# Changing an antibody Fv against a Planococcaceae DNA-binding protein

The target, a DNA-binding protein from Planococcaceae, or possibly one domain of it: MKDNHTSTPLPPGVSKPAVRALHHHGIFTLEELATKSFKEVQAYHGIGPKVLRILEEALKVNGLSFLTD

The starting antibody Fv: VH: EVQLVESGGALVQPGRSLRLSCAASGFTFSRIYMHWVRQAPGKGLEWVSGIDGGGDIKGYADSVKGRFTISRDNAKNSLYLQVNSLRAEDTALYYCVKEPSDSDDSDNPDADLEYWGQGTLVTVSS VL: DIVMTQFPLSLPVTPGEPASISCRSSQSLLQSDGLNLLDWYLQKPGQSPQLLIYLVSNRASGVPDRFSGSGSGTDFTLKISRVEAEDVGVYYCMQWSNLETFGQGTRLEIK

Predicted complex (target, then binder):
Amino acid sequence: MKDNHTSTPLPPGVSKPAVRALHHHGIFTLEELATKSFKEVQAYHGIGPKVLRILEEALKVNGLSFLTD
Amino acid sequence: EVQLVESGGALVQPGRSLRLSCAASGFTFSRIYMHWVRQAPGKGLEWVSGIDGGGDIKGYADSVKGRFTISRDNAKNSLYLQVNSLRAEDTALYYCVKEPSDSDDSDNPDADLEYWGQGTLVTVSS
Amino acid sequence: DIVMTQFPLSLPVTPGEPASISCRSSQSLLQSDGLNLLDWYLQKPGQSPQLLIYLVSNRASGVPDRFSGSGSGTDFTLKISRVEAEDVGVYYCMQWSNLETFGQGTRLEIK
């Protein structure tokens, strides 16, 4: 059985502390990121305003968005 | 403008304890992952311990686990390393290290860079 | 846990010549997001270490483009296309996939 799962890597430009924060919360793909709300991710230690813009744009370009509350 | 100033290093006998401190300024300390890295005289770098911005996630190298305790006081912008049961192999210059940050702060763009302090020397000798 | 092994440990070079430093990890540093959690540091004589390359191939601010990094999984390489006198020092690779671990260092010297 081959795994036919579509997953989109995190975009370039994600900083070291942001990678550490996302991995701590089990986030390795844009699809996994999209299971979280903007406010939730904003609260992670290591996630600042610059990387949030990068992540939000990457989601948008791939037809995804943060989970709406 | 970022400053990391280590203190508390001393010459001590084996089995004693010290508390190392790092006073931080020039960035938002409470959101930054911090580390202690040591370097024995004439030797390479050894990561010792790390702590996240909230103080919830801590890590230790096997060589110090159970003897060293990392902590932080975000109200005082200070990082600490309690070093207990000191051994000769703990002799080293102990650096305080700030990870890069993502502040988007145009007033101090250097605040987003990785910084190393000058270190505080611990010498363990009988 | 993860052991980082550098080769060579001593690297005498003639100014203007290329240099290459290898780093091997005991476990893959490749994450499921496609990133390899591997950085390079330079410690010049009498100075604190400074970040040189992060995430395999990204030069830190102010690092000249004669420095480049490559590799994936367990094998990584730092290259200097043309060594200059100010490049003297000890180069460390560092993994941060599980805790953090430095390699033993490679001392680059002008011969």
């Amino acid at each position: 059985m081959k795994d036919n799962h579509t997953s989109t890597p995190l975009p370039p430009g994600v900083s070291k502390p942001a990678v550490r924060a996302l991995h701590h919360h089990g986030i390795f793909t844009l699809e996994e990121l999209a299971t979280k709300s903007f406010k939730e991710v904003q609260a992670y230690h290591g996630i600042g305003p610059k990387v949030l813009r990068i992540l939000e744009e990457a989601l948008k370009v791939n037809g995804l968005s943060f989970l709406t509350d | 403008e970022v400053q990391l100033v280590e203190s508390g290093g001393a010459l001590v006998q084996p089995g004693r304890s010290l508390r190392l401190s790092c006073a931080a300024s020039g960035f938002t300390f409470s959101r930054i992952y911090m580390h202690w890295v040591r370097q024995a005289p004439g030797k390479g770098l050894e990561w010792v311990s790390g702590i996240d911005g909230g103080g919830d996630i801590k890590g230790y190298a096997d060589s110090v686990k159970g003897r060293f305790t990392i902590s932080r006081d975000n109200a005082k912008n200070s990082l600490y390393l309690q070093v207990n049961s000191l051994r000769a192999e703990d002799t080293a210059l102990y650096y305080c290290v700030k990870e890069p940050s993502d502040s988007d702060d145009s007033d101090n763009p250097d605040a987003d860079l990785e910084y190393w302090g000058q270190g505080t020397l611990v010498t363990v000798s009988s | 846990d993860i052991v980082m092994t550098q080769f060579p440990l001593s690297l005498p070079v003639t100014p203007g010549e290329p240099a290459s430093i290898s780093c091997r990890s005991s476990q893959s540093l490749l994450q499921s997001d496609g990133l390899n959690l591997l950085d390079w540091y330079l410690q010049k004589p009498g100075q604190s270490p400074q970040l040189l390359i992060y995430l395999v191939s990204n030069r830190a601010s102010g690092v000249p483009d004669r420095f480049s990094g490559s590799g994936s999984g367990t094998d990584f390489t730092l290259k200097i296309s043309r060594v200059e006198a100010e490049d003297v020092g000890v180069y460390y690779c560092m993994q941060w996939s599980n805790l953090e671990t430095f390699g033993q260092g490679t001392r680059l010297e002008i011969k």

The site spanned a loop around Leu10, a helix bearing Lys16, Val19, Arg20 and His23, nearby Phe28, and the turn from Gly48 into a helix at Pro49. Antibody residues carry H: or L: for the heavy or light chain, numbered sequentially along each; unprefixed residues are the target's. Every structure and binding effect here is a computational prediction, not a measurement.

Each step altered the incumbent, the best design up to then.

## 1. L:M94E

L:M94E was predicted to be harmless, but no improvement. The CDR-L3 methionine had only grazed Lys16, whereas glutamate formed a salt bridge with it. That lysine already paired with L:Asp39, so another acid may have added little. The incumbent stayed.

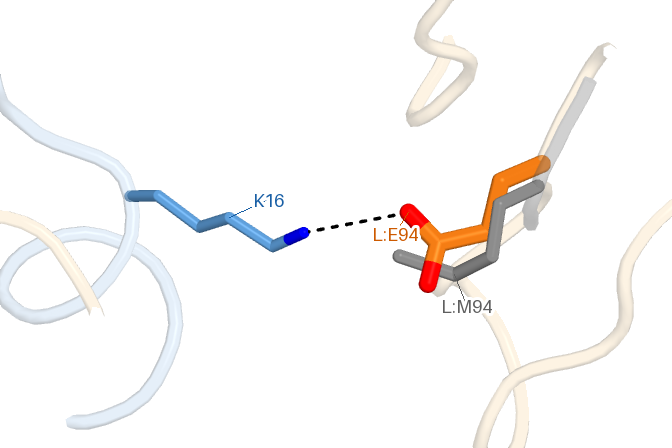
L:M94E beside Lys16, with the old side chain gray, the new one orange and target residues blue. Only one of the repeated predictions is pictured each time, with dashes for its possible hydrogen bonds; the text follows the consensus of the predictions, so the two can differ.

## 2. H:D104Y/L:D33V

H:D104Y/L:D33V underperformed badly in silico and was dropped. H:Asp104 had packed on Pro49 and paired with Arg53, while L:Asp33 had hydrogen-bonded to His23 and rested on Phe28. Neither replacement could keep the charge, but with no reliable pose for the variant, we could not divide the blame.

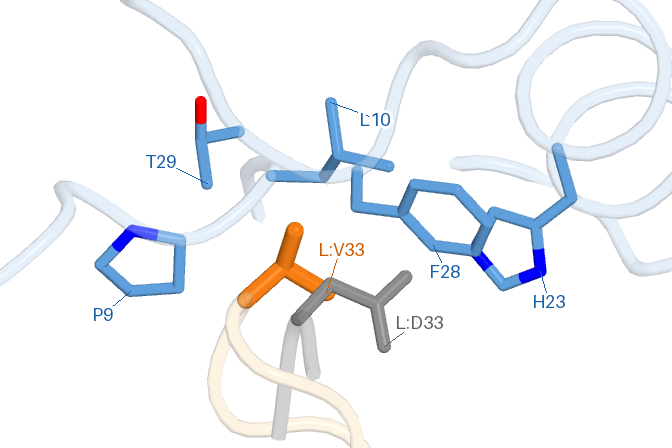
L:D33V near Leu10, His23 and Phe28.

## 3. H:Y33F/H:D112I

H:Y33F/H:D112I was predicted to be very harmful. H:Tyr33 in CDR-H1 had packed on Arg20; H:Asp112 in CDR-H3 had no stable contact. Removing a hydroxyl and a charge left no trustworthy pose, a loss those contacts did not explain. Both changes were discarded.

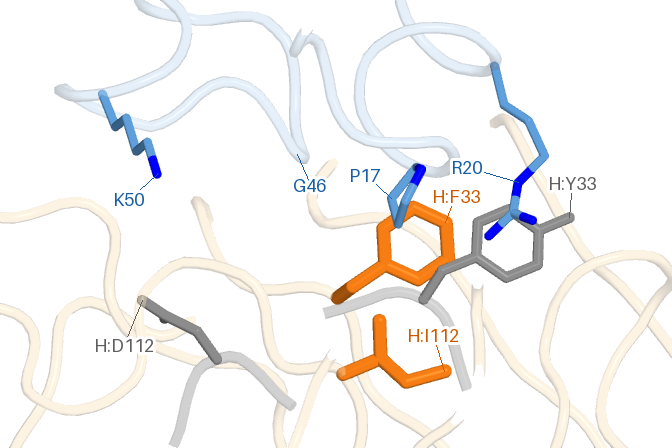
H:Y33F/H:D112I with Pro17, Arg20 and Lys50.

## 4. L:S32R/L:D33S

L:S32R/L:D33S outperformed the incumbent by a wide margin in silico and replaced it. In CDR-L1, L:Ser32 had merely brushed Phe28; arginine packed against that ring and formed a salt bridge with Glu32. L:Ser33 kept the aspartate's hydrogen bond to His23 and its Phe28 contact, and added packing on His23 and Leu10, plus a backbone-to-backbone hydrogen bond with Leu10. Elsewhere, H:Glu99 gained a salt bridge to Lys16.

Perhaps the smaller serine let the loop settle closer while arginine supplied a complementary charge, though neither change was tested alone.

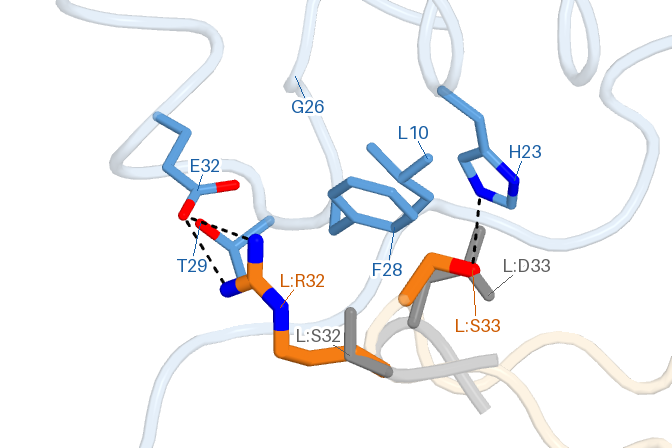
L:S32R/L:D33S among Leu10, His23, Phe28 and Glu32.

## 5. L:G34T/L:N58G

The pair L:G34T/L:N58G underperformed in silico and was set aside. Threonine packed on Pro9, which glycine had only skimmed, while position L:58 lost its faint contact with Pro12 and Gly13. Across the interface, H:Asp102 lost a hydrogen bond to the Lys50 backbone, and both it and H:Asp104 left Pro49. Moving glycines can alter loop shape, which may have shifted the fit.

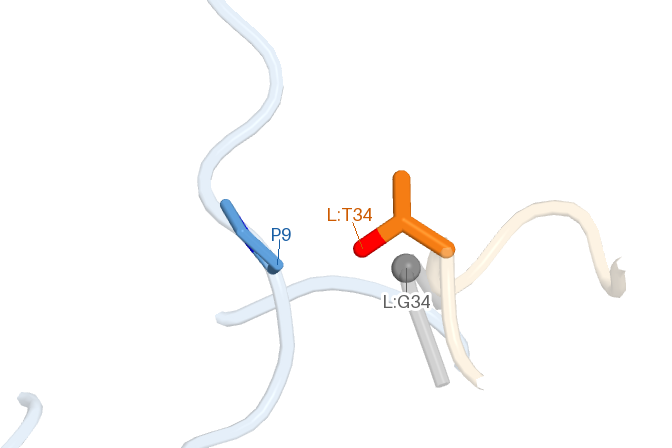
L:G34T next to Pro9.

## 6. H:P100K/L:Y54T/L:W96Y

H:P100K/L:Y54T/L:W96Y was predicted to be harmful and was not kept. L:Trp96 in CDR-L3 had covered Lys16, Val19 and Arg20; the smaller tyrosine reached only Lys16. H:Lys100 stayed as marginal to Pro17 as proline had been, and framework L:Thr54 lost the tyrosine's light touch on Gly13 and Val14. The shrunken ring was a plausible cause, though not an isolated one.

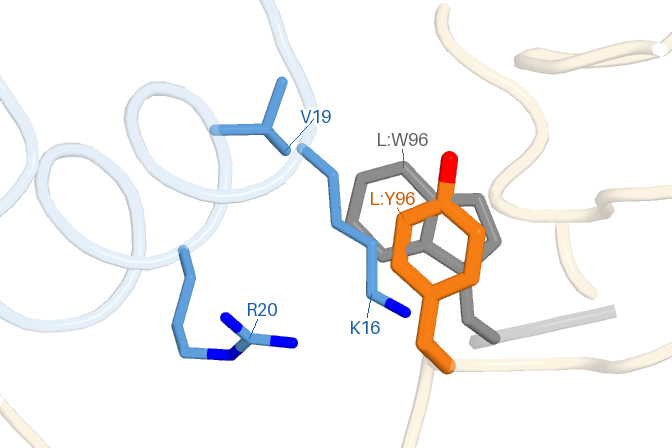
L:W96Y facing Lys16, Val19 and Arg20.

## 7. H:D104L

With H:D104L, the prediction was a harmless swap, and the incumbent stood. Leucine packed on Pro49 just as aspartate had. H:Asp102 lost its Pro49 contact and H:Asp112 a salt bridge to Lys50, at no evident cost. This CDR-H3 position apparently did not need an acid.

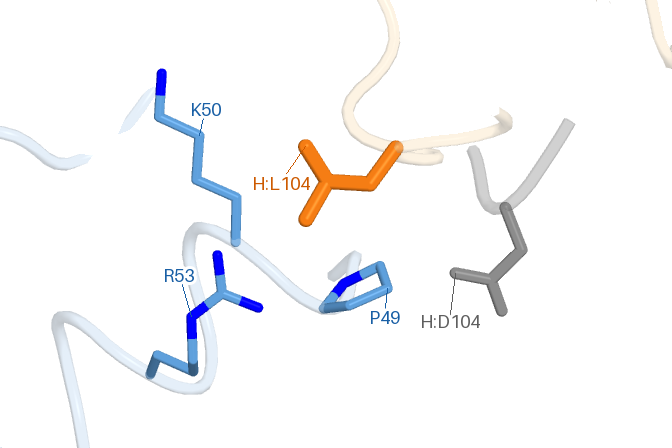
H:D104L near Pro49, Lys50 and Arg53, with the old binder laid onto the new pose.

## 8. L:D39L

L:D39L was predicted to be helpful and became the incumbent. Surprisingly, it gave up a salt bridge to Lys16, which leucine scarcely reached. L:Glu100 switched its salt bridge from Arg20 to Lys16, and L:Leu55 gained packing on Val14, while L:Trp96 left Arg20 and H:Asp112 left Lys50. Other acids could evidently serve Lys16, but this reshuffling did not clearly explain the gain.

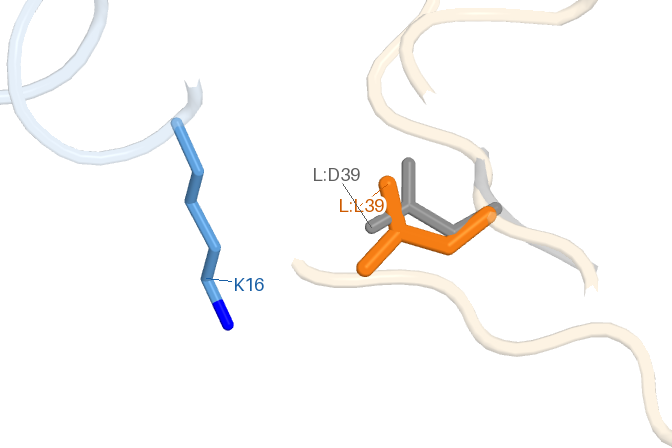
L:D39L beside Lys16.

## 9. L:Q31Y/L:L55V

In silico, L:Q31Y/L:L55V fell far below the incumbent and was rejected. L:Gln31 had packed on His23, and L:Leu55 on Val14. Tyrosine may have crowded the first site, or valine fallen short at the second, but no dependable pose emerged to tell us.

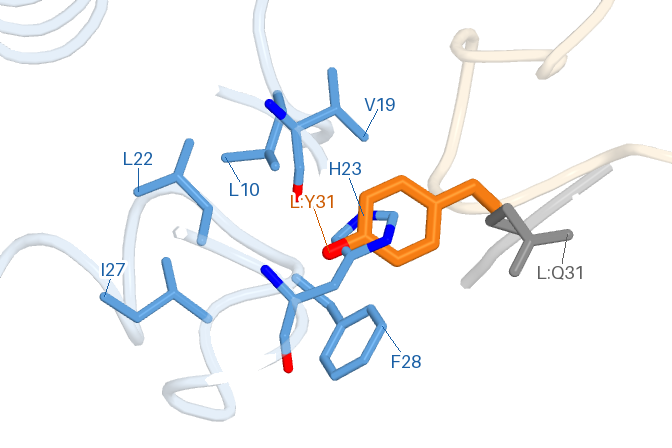
L:Q31Y near Val19, His23 and Phe28, with the variant laid onto the earlier design's pose.

## 10. L:L55I

L:L55I made no real difference in silico, so leucine stayed. Branching closer to the backbone, isoleucine only grazed Val14 and Val19, where leucine had packed on Val14. H:Asp102 also lost packing on Val51. Close contact from this CDR-L2 position seemed dispensable.

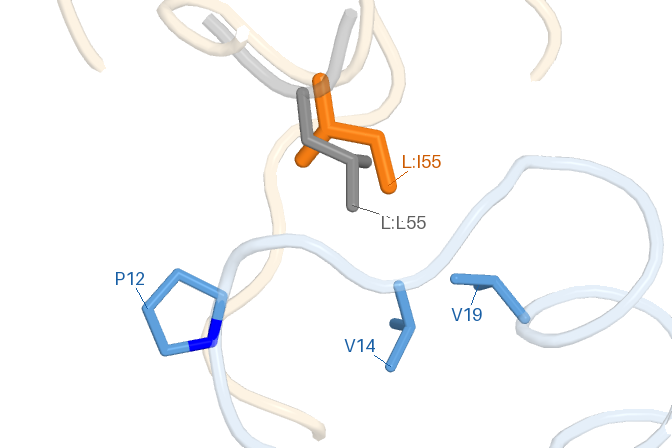
L:L55I with Pro12, Val14 and Val19.

## 11. H:D102W

H:D102W alone was predicted to be severely harmful and was discarded. The CDR-H3 aspartate had packed along Gly48 through Val51 and hydrogen-bonded to the backbone of Gly48, Lys50 and Val51. Tryptophan made none of those bonds and lay against Pro17, His45 and Gly46 instead.

The start of a helix exposes backbone NH groups, which a small carboxylate caps well. Losing that cap probably explained the drop.

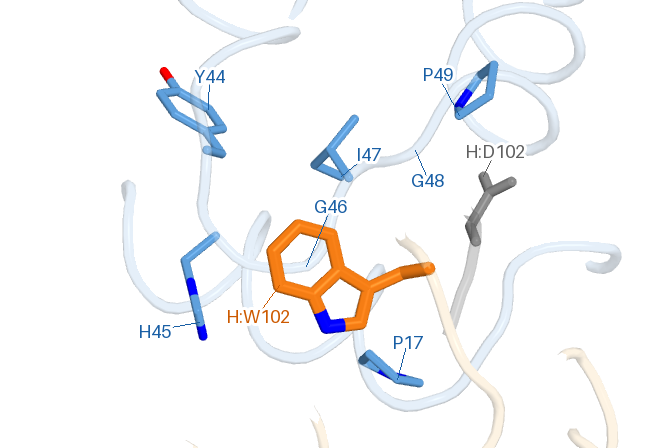
H:D102W near Pro17, His45, Gly46 and Gly48.

## 12. L:Q31Y/L:R32V

L:Q31Y/L:R32V underperformed heavily in silico, leaving the incumbent in place. The changes replaced the glutamine on His23 and the arginine that engaged Phe28 and Glu32, and no reliable pose remained. Valine could not form that salt bridge. L:Tyr31 had now appeared in two large losses, making it suspect, although it was never tried alone.

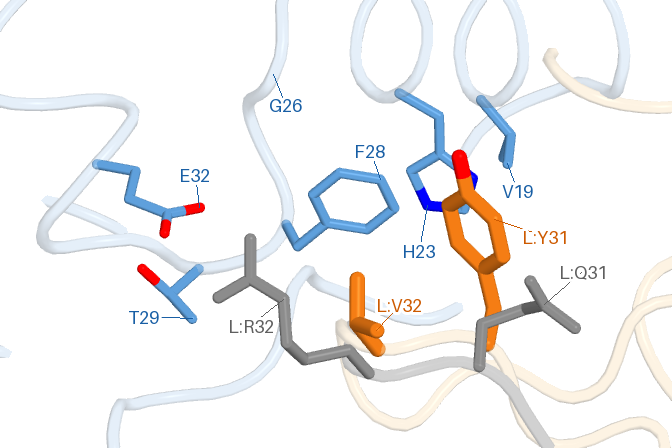
L:Q31Y/L:R32V near His23, Phe28 and Glu32, with the variant laid onto the earlier design's pose.

## 13. H:P100A/L:Y54L/L:L55F

The prediction for H:P100A/L:Y54L/L:L55F was harmful, and none was retained. L:Phe55 packed on Ser15 and Val19 rather than Val14, L:Leu54 lost the tyrosine's slight contacts, and H:Ala100 still just brushed Pro17. L:Asn58 lost a hydrogen bond to the Pro12 backbone. Salt bridges gained to Arg53 and Arg20 did not compensate, perhaps because the fit along the target's loop had suffered.

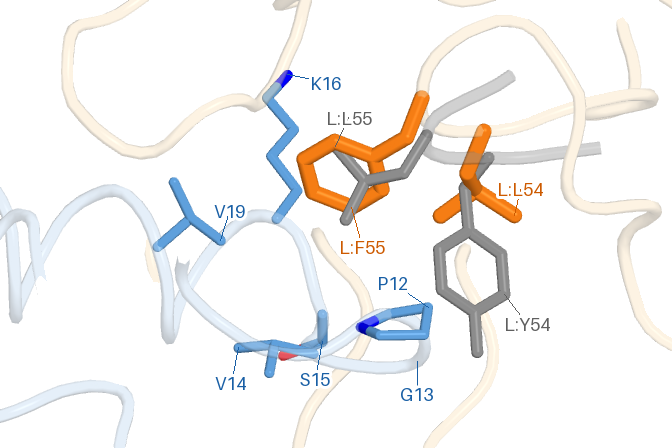
L:Y54L/L:L55F beside Pro12, Val14, Ser15 and Val19.

## 14. H:D105Y/L:L35Y/L:L39D

H:D105Y/L:L35Y/L:L39D outperformed the incumbent in silico and took over. In CDR-L1, L:Tyr35 kept leucine's packing on Leu10 and Val19, and added packing on Pro11 and a hydrogen bond to its backbone. H:Tyr105 packed on Pro49, where aspartate had made no lasting contact. Aromatic rings often sit well against proline.

L:Asp39 reversed step 8 and restored the Lys16 salt bridge, while L:Trp96 and L:Glu100 regained Arg20. H:Asp102 lost its hydrogen bond to Lys50. The gain belonged to the trio, so it did not show whether the reversal itself helped.

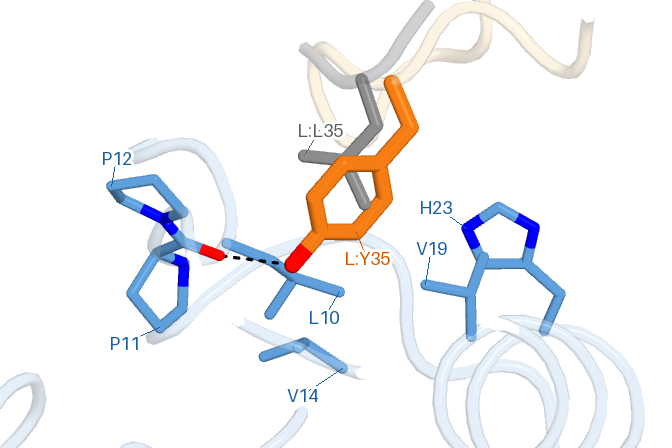
L:L35Y among Leu10, Pro11 and Val19.

## 15. H:I57R

H:I57R was predicted to be harmless without being helpful, and isoleucine stayed. In CDR-H2, arginine kept the packing on His24 and added a hydrogen bond to it. H:Asp102 regained Gly48, but H:Tyr105 left Pro49, so gains and losses may have cancelled.

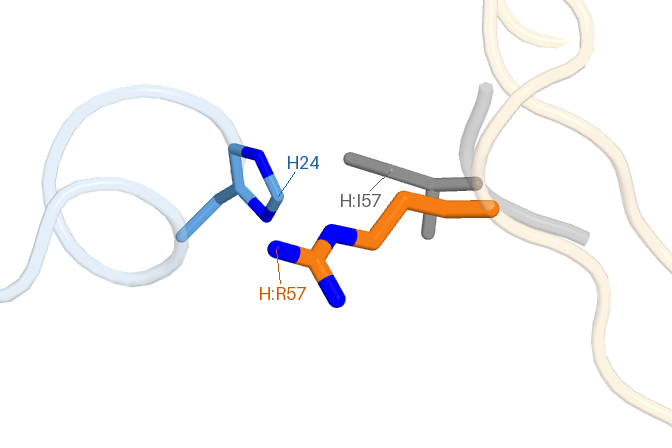
H:I57R beside His24.

## 16. H:Y105F/H:E114Y/L:W96M

A large loss in silico followed H:Y105F/H:E114Y/L:W96M, which was dropped. L:Met96 held Lys16 but lost Val19 and Arg20, echoing the tyrosine in step 6. H:Phe105 no longer held Pro49. H:Tyr114 packed on and hydrogen-bonded to Lys16, where glutamate had made no stable contact, but H:Glu99 lost its packing there. Again the broad tryptophan ring looked hard to replace, though its share was uncertain.

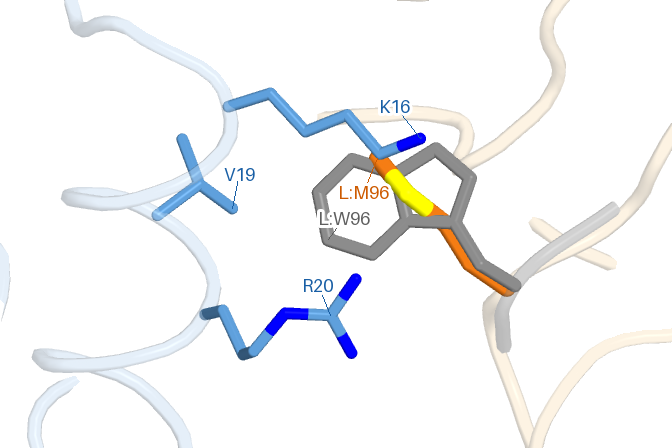
L:W96M facing Lys16, Val19 and Arg20.

## 17. H:S103E/L:S33N/L:Y35L

H:S103E/L:S33N/L:Y35L was predicted to be strongly harmful and was rejected. L:Asn33 still hydrogen-bonded to His23 but lost its packing there and the backbone bond with Leu10. L:Leu35 kept only Leu10, giving up Pro11 and Val19, and L:Gln31 came off His23. H:Glu103, like serine, hardly touched the turn around Pro49. A loosened CDR-L1 seemed the likeliest cause.

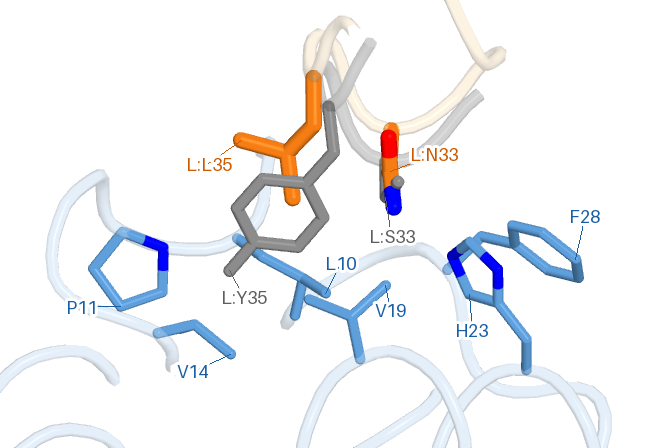
L:S33N/L:Y35L with Leu10, Pro11, Val19 and His23.

## What the predictions favored

The best design came from step 14: VH: EVQLVESGGALVQPGRSLRLSCAASGFTFSRIYMHWVRQAPGKGLEWVSGIDGGGDIKGYADSVKGRFTISRDNAKNSLYLQVNSLRAEDTALYYCVKEPSDSDYSDNPDADLEYWGQGTLVTVSS VL: DIVMTQFPLSLPVTPGEPASISCRSSQSLLQRSGYNLLDWYLQKPGQSPQLLIYLVSNRASGVPDRFSGSGSGTDFTLKISRVEAEDVGVYYCMQWSNLETFGQGTRLEIK

It carried H:D105Y/L:S32R/L:D33S/L:L35Y and far outperformed the start in silico, with a confidently modelled interface.

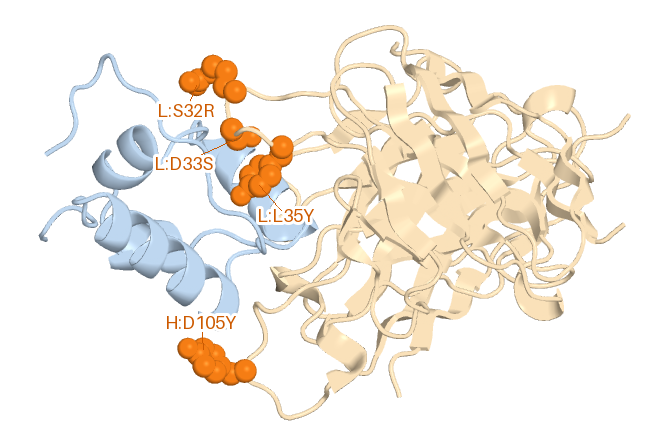
The final complex, target pale blue and binder pale orange, with side chains that differ from the start as orange spheres.

The predictions favored three areas of contact. Around Leu10, His23 and Phe28, they preferred a close-fitting CDR-L1: glutamine at L:31, arginine at L:32 reaching Glu32, a small polar serine at L:33, and tyrosine at L:35 against Pro11. Over Lys16, Val19 and Arg20, they favored tryptophan at L:96, flanked by acids at H:99 and L:100, with H:Tyr33 on Arg20. At the helix beginning near Pro49, they favored aspartate at H:102 for backbone hydrogen bonds, with H:Tyr105 alongside.

Positions H:57, H:104, L:55 and L:94 tolerated the single changes tried, and L:39 did not require an acid. The clearest thing to avoid was tryptophan in place of H:Asp102. Combined changes also argued, less directly, against tyrosine at L:31, valine or asparagine at L:33, and smaller side chains at L:96. An added salt bridge or hydrogen bond did not by itself improve predicted binding.